# Side-chain replacements in a nanobody against a bacterial DUF3127 protein

The target is a bacterial DUF3127 domain-containing protein, possibly just one domain of it.

Target sequence: MKILGRIAEIKGSQQVSDTFRKRSFVVEYAENPQFPEYISFELIQDRCELLDSFQPGQEVEVSFNLKGRKWVNPEGETKYFNSLQAWRIEVPNNNGEQMPAIESSTSANNSMNDEDDLPF

Starting nanobody, numbered sequentially rather than by an antibody scheme: QVQLQESGGGSVQAGGSLRLSCVASGSVSNIYFMDWYRQAPGKQRELVAGISKYLNPFYGDFVKGRFTISRDNAKNTVYLQMDSLKPEDTAVYYCAAIELRRGAGDRTYWGHGTQVTVSS

In silico complex, binder last:
């Protein structure tokens, strides 16, 4: 599944257990600009590092899977947990072209105004 | 700057095995992830498996333990061992190399793809 939106927030990596880490980020999704939706996504393990290439305010396409699990507590009650697991984050492109990617451009890094668009 | 060469595709009967290889050449020192994607006719491209430079794998949900990704950093090569193949695994399999760039969007290099065909 894939959506187009603007990064609203990037959270820090979270070590959940000795062998599991995750990183959440929020995308503003607005088919109607007057009624934006704020969608939380998770990256897991080394995929958390994909967010190092992005910053809040940046327009992105997010590829993800719907994740759900069932858990039965000790009292026999069934609980359901849903998440949106991202596996790819891309800069939207004008023509769907891949390599050699225009997104390798250094203009995002070189402007003095890039601080507002790109974290440093 | 990075060229990817896939090999190991072909035809196999259901229940069979194939091993895909992808060799990266050129400016390979900055490659963080090496991934396998697949695309069947009329379907969207999907992540099969990926592996970081620290050899930590990530698998798509449909893999269910049937596929194993590995990476040899000395040879800049990623492997996909595909076991218990099913007709629904029929697709073009693409190697991708991902270079992370802080605040600039990542850079992804794509191979040309290798056909995998699983007959029932």
């Amino acid at each position: 599944m894939k959506i187009l939106g603007r990064i609203a927030e990037i959270k820090g990596s979270q070590q959940v257990s000795d062998t599991f880490r995750k990183r959440s980020f929020v995308v503003e999704y607005a088919e109607n600009p007057q009624f934006p939706e704020y969608i939380s996504f998770e990256l897991i393990q080394d995929r958390c590092e994909l967010l190092d290439s992005f910053q809040p305010g940046q327009e992105v396409e997010v590829s993800f899977n719907l994740k759900g699990r069932k858990w039965v507590n000790p009292e026999g009650e069934t609980k359901y947990f849903n998440s949106l697991q991202a596996w790819r984050i891309e800069v939207p492109n004008n023509n769907g072209e891949q390599m050699p990617a225009i997104e390798s451009s250094t203009s995002a890094n070189n402007s003095m105004n890039d601080e507002d668009d790109l974290p440093f | 700057q990075v060229q990817l060469q896939e090999s190991g595709g072909g035809s196999v009967q259901a229940g069979g095995s194939l091993r895909l290889s992808c060799v990266a050449s050129g400016s390979v020192s900055n490659i963080y992830f090496m991934d396998w994607y697949r695309q069947a006719p009329g379907k969207q491209r999907e992540l099969v498996a990926g592996i970081s430079k620290y050899l930590n794998p990530f698998y798509g949900d449909f893999v269910k333990g049937r596929f194993t990704i590995s990476r040899d950093n000395a040879k800049n090569t990623v492997y996909l061992q595909m076991d218990s193949l099913k007709p629904e695994d029929t697709a073009v399999y693409y190697c991708a190399a991902i270079e992370l760039r802080r605040g600039a969007g990542d850079r992804t290099y794509w191979g040309h793809g290798t056909q995998v065909t699983v007959s029932s």

Nothing here is measured in the lab: all structures and binding effects are computational predictions.

1. Could L100Y with R102Y give the binder a tighter hold on the target? Prediction: no, a much looser one. In the starting design, our first reference, the binder's CDR3 rests L100 against target E49 and L50, while R102 only grazes target D52 and S53. The mutant cannot be placed reliably. Two bulky rings may crowd this helical patch, but their effects cannot be separated.

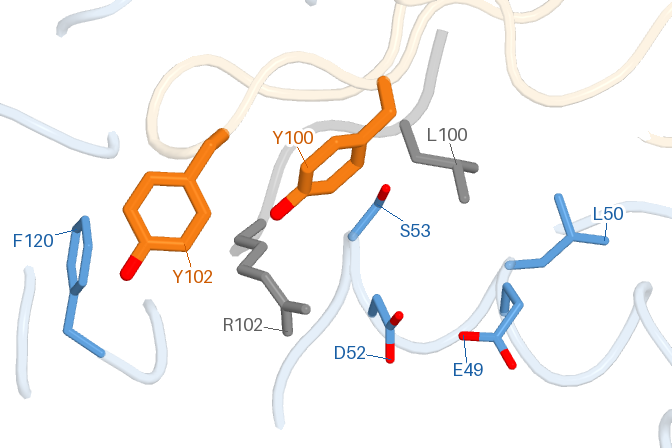
L100Y and R102Y overlaid on the reference pose near target E49, L50, D52 and S53, with old side chains gray, new ones orange and target residues blue. Each close-up shows one of several predicted models, with close polar atoms joined by dashes; the discussion ignores those that don't recur across predictions.

2. What is the binding outcome of S52Y? Prediction: a large reduction. The binder's S52, in CDR2, sits against target D46 and hydrogen bonds to it. With tyrosine, no dependable binding pose emerges. Tyrosine also has a hydroxyl, but carries it at the far end of a ring, probably too far out for a partner this close.

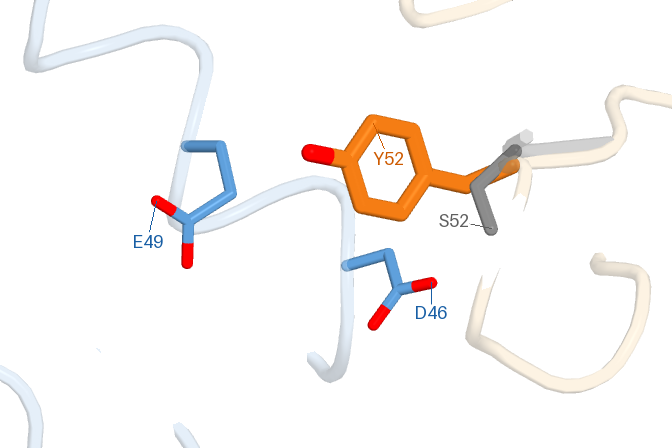
S52Y overlaid on the reference pose beside target D46 and E49.

3. If the mutant with L100K and R102T were made, would it lose its grip? Prediction: no, its grip stays about the same. The binder shifts, and K100 trades leucine's contacts with target E49 and L50 for a salt bridge to target D52. T102 makes no lasting contact, while the binder's framework W110 now meets target R88. The gains and losses seem to cancel, and the reference is unchanged.

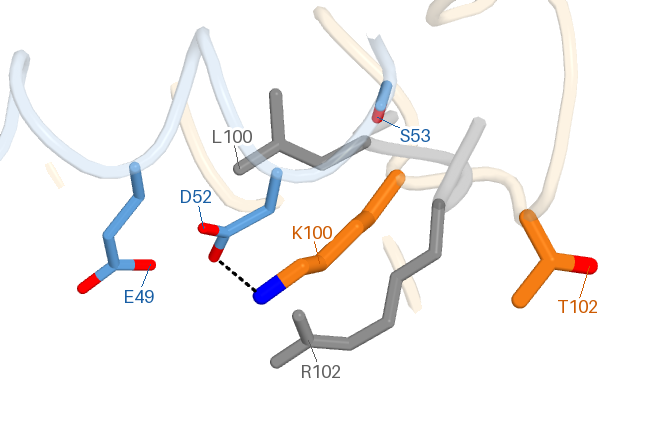
L100K and R102T near target E49, D52 and S53, with the old binder overlaid on the new pose.

4. Should I expect F33Y to leave binding intact, or change it? Prediction: change it, for the worse. The binder's F33, in CDR1, lies against target D46, R47 and L50. Tyrosine adds only a hydroxyl, yet the mutant's position on the target becomes uncertain. The site may have little tolerance for a longer, more polar ring.

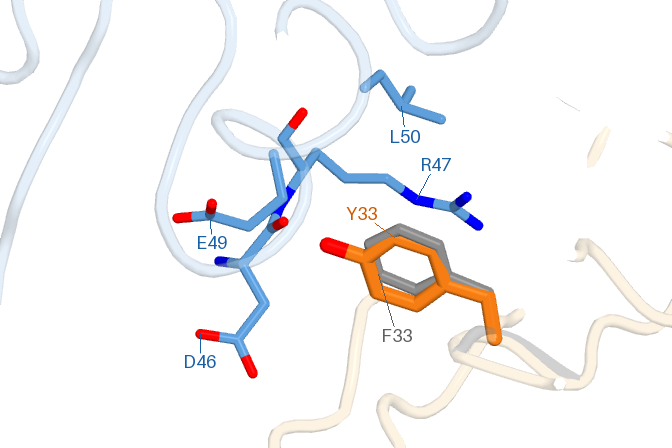
F33Y overlaid on the reference pose among target D46, R47, E49 and L50.

5. Can I order D106P without worrying about losing binding? Prediction: yes, binding should improve greatly. The binder's D106, in CDR3, only brushes target L50, S53, F54 and I89, whereas proline settles against S53 and F54. The pose shifts, adding a salt bridge from binder R101 to target E97 and a backbone hydrogen bond from binder G103 to target S53. Proline probably helps by removing a charge from largely nonpolar surroundings and by stiffening the loop. This mutant becomes the reference.

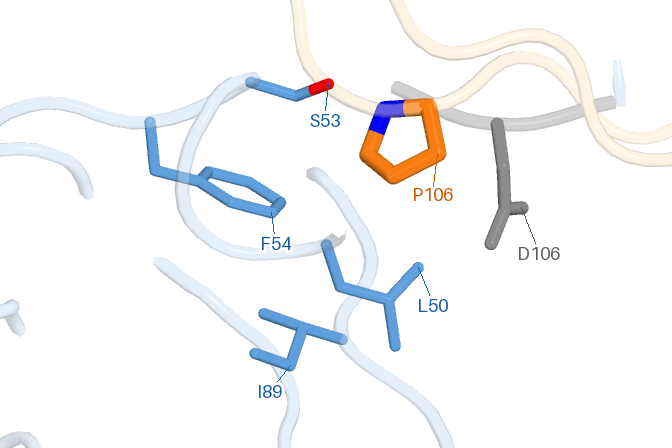
D106P beside target L50, S53, F54 and I89.

6. Could A104R with G105P tighten the binder's hold? Prediction: no, the hold is far looser. In the reference, CDR3's A104 skims target S53 and V91, and G105 forms a backbone hydrogen bond with S53. R104 makes its own backbone-mediated bond to S53, but P105 loses glycine's and leans on V91. As the pose shifts, binder L100 leaves target L50, and the R101 and G103 bonds gained in the last mutant disappear. The loop appears to be pulled out of position, though either replacement could be responsible.

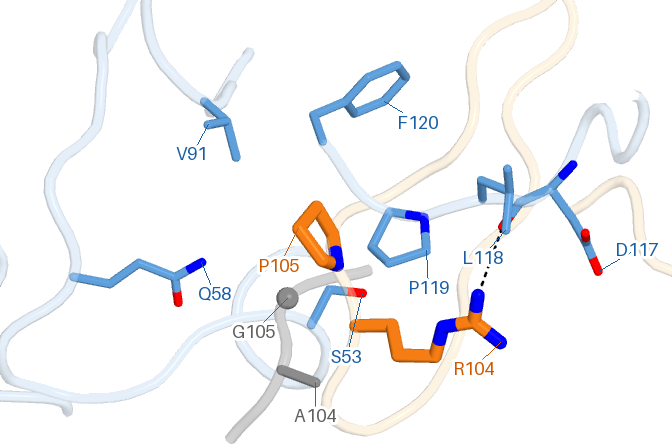
A104R and G105P near target S53, Q58 and V91.

7. What does I51E do to binding? Prediction: it reduces it sharply. The binder's I51, in CDR2, has only a glancing contact with target R47, and the glutamate mutant finds no convincing pose. So slight a contact does not explain the loss. This position usually faces a nanobody's core, where a charge could disturb the support for CDR2.

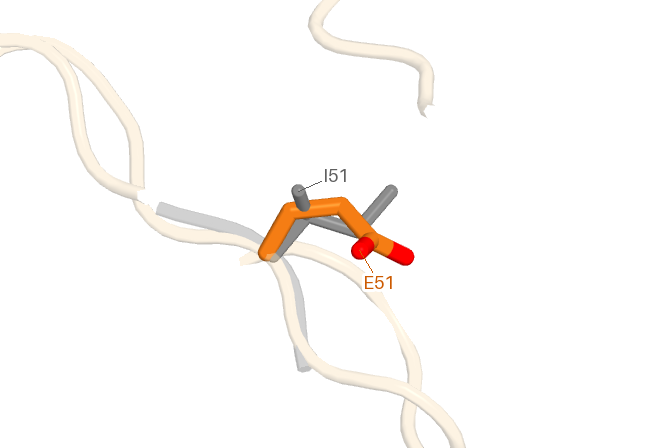
I51E overlaid on the reference pose, with no target residue near enough to draw.

8. Would a mutant with R107K and T108E lose its grip? Prediction: no, its grip tightens. In CDR3, T108 touches and hydrogen bonds to target R88, and E108 turns this into a salt bridge. K107 gives up arginine's contact with target E97, and binder R101 loses its salt bridge to E97 as the pose shifts. Pairing an acid with R88 is a plausible source of the gain, although neither replacement is tested alone. Both enter the reference.

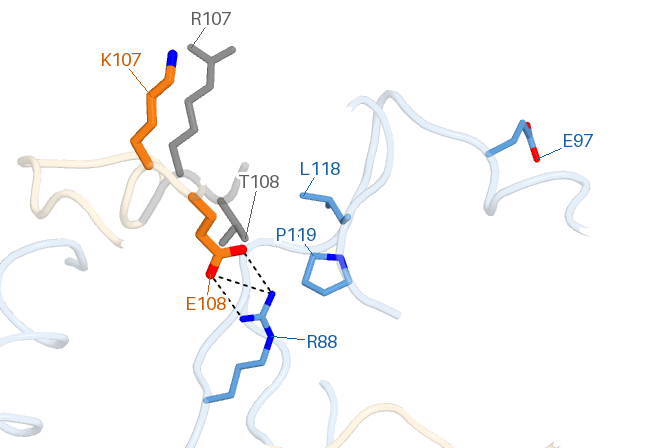
R107K and T108E near target R88 and E97.

9. Will F33G leave binding intact, or change it? Prediction: change it, for the worse. Glycine removes the CDR1 ring that covers target D46, R47 and L50, and keeps no stable contact of its own. The binder moves, letting its Y32 hydrogen bond to target E49 and the backbone of D46. Those bonds apparently fail to make up for the lost packing.

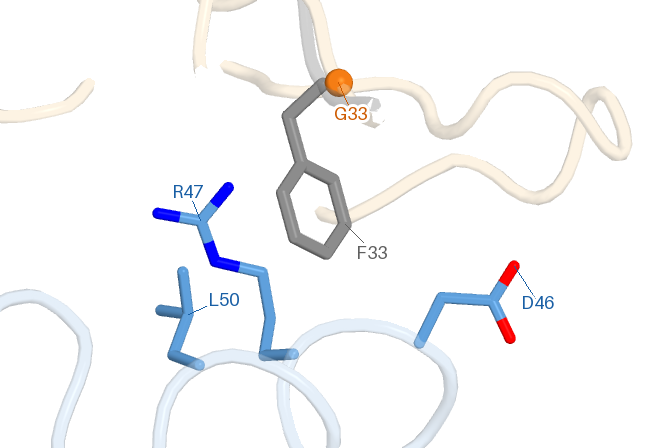
F33G facing target D46, R47 and L50.

10. Can I order N56Y with L100T without risking binding? Prediction: no, binding likely drops steeply. The binder's N56, in CDR2, nestles against target D46 and hydrogen bonds to it, while L100 covers target E49 and L50. The mutant has no trustworthy placement. Tyrosine may be too large beside D46, or threonine too short to replace leucine, or both.

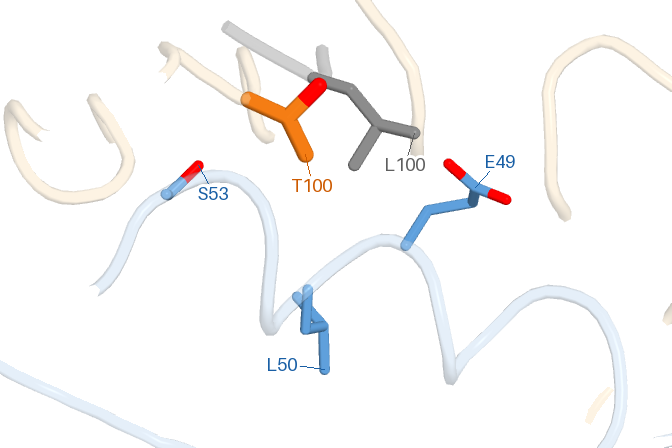
L100T, one of the two replacements, near target E49, L50 and S53.

11. Could K107P with E108T give the binder a firmer hold? Prediction: no, a much weaker one. The pose shifts, and binder position 108 goes back from a salt bridge with target R88 to threonine's hydrogen bond and packing. Neither lysine nor proline at binder position 107 holds a contact with the target. Losing the charge pair may matter, but so may the strain of a second proline directly after P106.

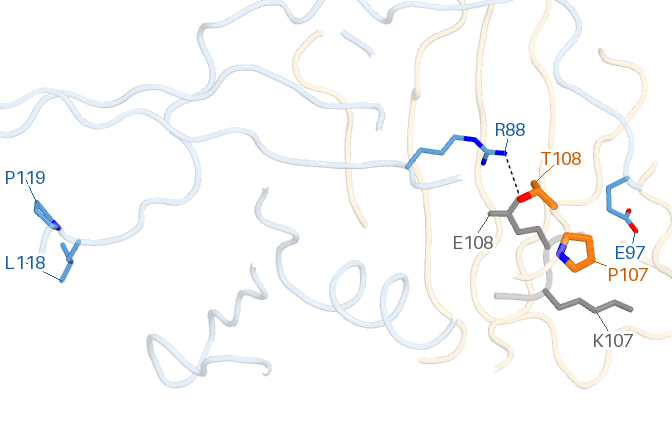
K107P and E108T near target R88 and E97.

12. What is the binding outcome of I51Y with G103Q? Prediction: a large reduction. In the reference, binder I51 only just reaches target R47, and binder G103 sits at the edge of target S53 and Q55. The mutant cannot be positioned with confidence, and these light contacts do not say why. Both replacements add bulk, which could distort CDR2 or the turn in CDR3.

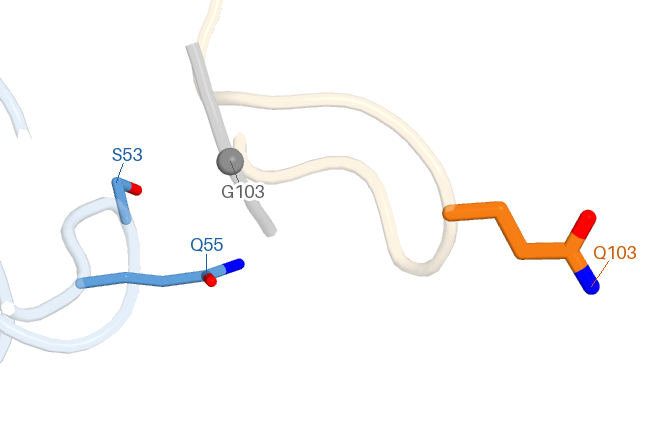
G103Q, one of the two replacements, overlaid on the reference pose near target S53 and Q55.

13. If I51L and G105S were made together, would the binder lose grip? Prediction: yes, its grip loosens a great deal. Binder L51 grazes target R47 just as isoleucine does. S105 loses glycine's backbone hydrogen bond with target S53 and merely brushes S53, Q58 and V91. Elsewhere, binder Y37 and N56 lose their packing against target R88 and D46, respectively. The broken backbone bond suggests that serine fits poorly, but leucine may share the blame.

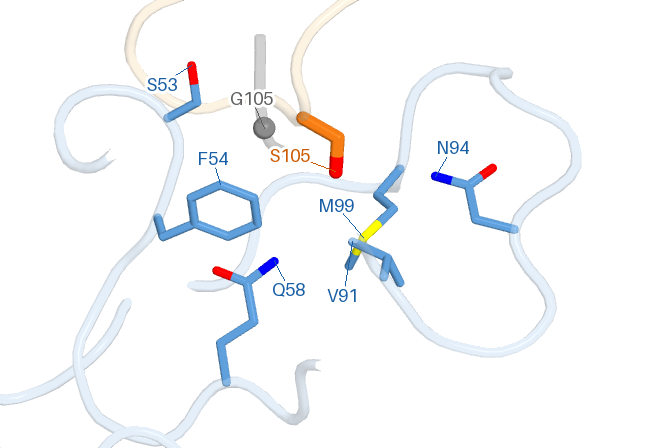
G105S, one of the two replacements, near target S53, F54, Q58 and V91.

14. Should I expect G105P alone to preserve binding, or change it? Prediction: change it, much for the worse. The pose shifts, and the binder again exchanges its backbone hydrogen bond with target S53 for contact with V91. This time the replacement is isolated, so proline is enough to cause the loss. Proline lacks an amide hydrogen and restricts the backbone. Taken with the serine mutant, this suggests that the loop needs glycine's small size and flexibility to reach S53.

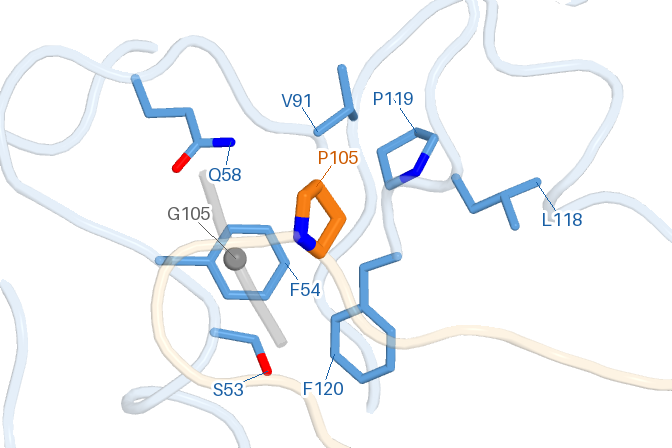
G105P near target S53, F54, Q58 and V91.

15. Can I order F58E without worrying about binding? Prediction: no, binding likely falls a long way. The binder's F58, in CDR2, spans target I44, R47, Q85 and W87. Glutamate keeps only R47, with which it forms a salt bridge. The pose shifts, binder Y37 lets go of target R88, and binder D61 loses its hydrogen bond to target N65. A charge pair seems a poor substitute for a ring that covers so much surface.

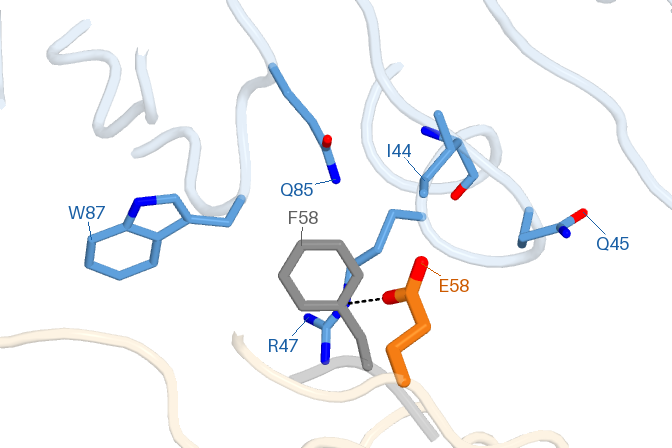
F58E among target I44, Q45, R47, Q85 and W87.

16. Could N56D with Y109S give the binder a tighter hold? Prediction: yes, a tighter hold. Like asparagine, the binder's D56 lies against target D46. It hydrogen bonds to that residue's backbone, though this brings like charges close together. Binder position 109, in CDR3, has no persistent target contact as either tyrosine or serine. The contacts do not readily explain the gain, and neither replacement can take sole credit. Both join the reference.

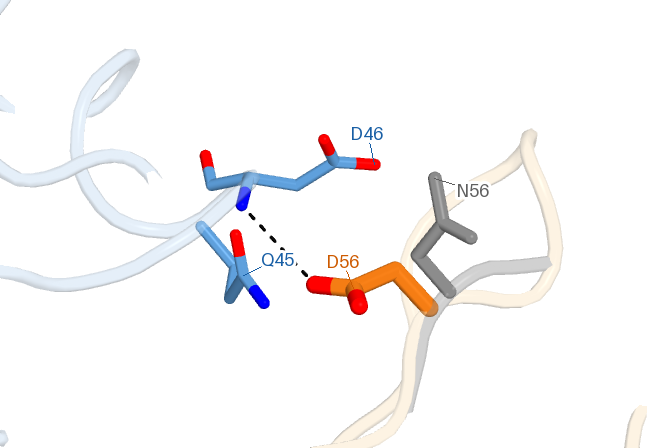
N56D, one of the two replacements, beside target Q45 and D46.

17. How does binding respond to S52A with L100M? Prediction: with a large reduction. Alanine removes the hydroxyl through which binder S52 bonds to target D46, and methionine puts a more flexible chain where binder L100 meets target E49 and L50. No reliable pose is found. The missing hydroxyl is a reasonable suspect, but methionine's part is unknown.

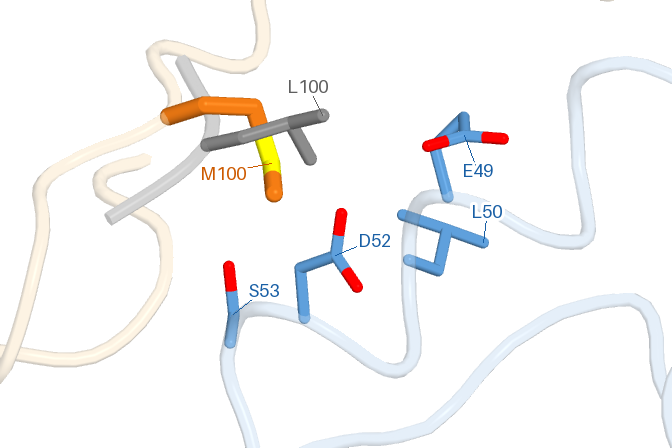
L100M, one of the two replacements, overlaid on the reference pose near target E49, L50, D52 and S53.

18. If F33Y were made in the current reference, would it lose grip? Prediction: yes, its grip loosens markedly. The binder's Y33 keeps phenylalanine's contacts with target D46, R47 and L50 and adds a hydrogen bond to the D46 backbone. Binder A104 also gains a backbone bond with target S53. However, binder D56 loses its own bond to the D46 backbone, and binder F58 and D61 lose packing against target Q85 and N65, respectively. The hydroxyl may be accommodated at the expense of other contacts, which would fit tyrosine's earlier poor showing.

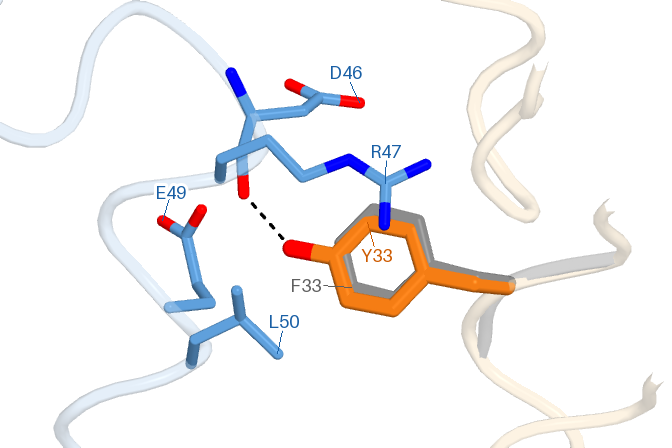
F33Y among target D46, R47, E49 and L50, with the old binder overlaid on the new pose.

The best design overall is mutant 16, carrying N56D, D106P, R107K, T108E and Y109S. It is predicted to bind far better than the starting nanobody, with a confidently modelled interface.

Final sequence: QVQLQESGGGSVQAGGSLRLSCVASGSVSNIYFMDWYRQAPGKQRELVAGISKYLDPFYGDFVKGRFTISRDNAKNTVYLQMDSLKPEDTAVYYCAAIELRRGAGPKESWGHGTQVTVSS

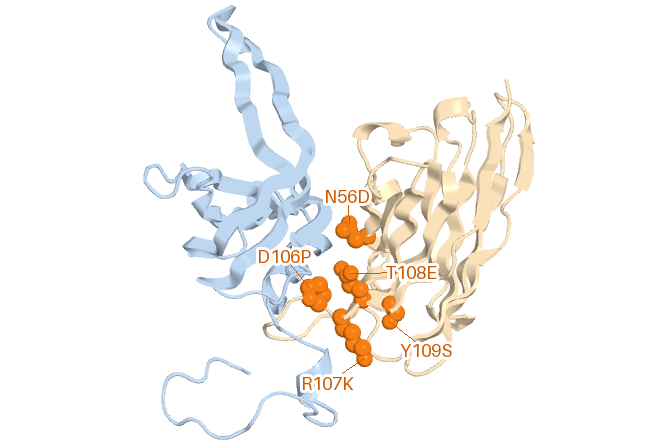
The final complex, with the target pale blue, the binder pale orange and side chains that differ from the start shown as orange spheres.

So what does this target want from a binder? The predictions favor phenylalanine at binder position 33, against target D46, R47 and L50, and at 58, across target I44, R47, Q85 and W87. Beside target D46 they favor small polar side chains: serine at 52, and aspartate or asparagine at 56. The binder's D35 and D61 form salt bridges with target R47 and K67, its Y37 and L47 rest against target W87, and its Y32 meets target E49, though none of these is tested by replacement.

In CDR3, the predictions favor glycine at 105 for backbone bonding with target S53, and proline at 106 against target S53 and F54. The binder's R101 and G103 also bond to S53 through their backbones. Glutamate at 108 suits target R88, although that evidence comes from paired replacements. Leucine at 100 covers target E49 and L50, and lysine is tolerated there when combined with R102T.

The predictions argue against tyrosine or glycine at binder position 33, a bulky ring at 52, an acid at 51 or 58, and proline at 105. Every mutant that replaces I51 or G105 fares much worse, so both are best left alone. Above all, they discourage giving up broad packing or the backbone fit at target S53 for the sake of a new polar bond.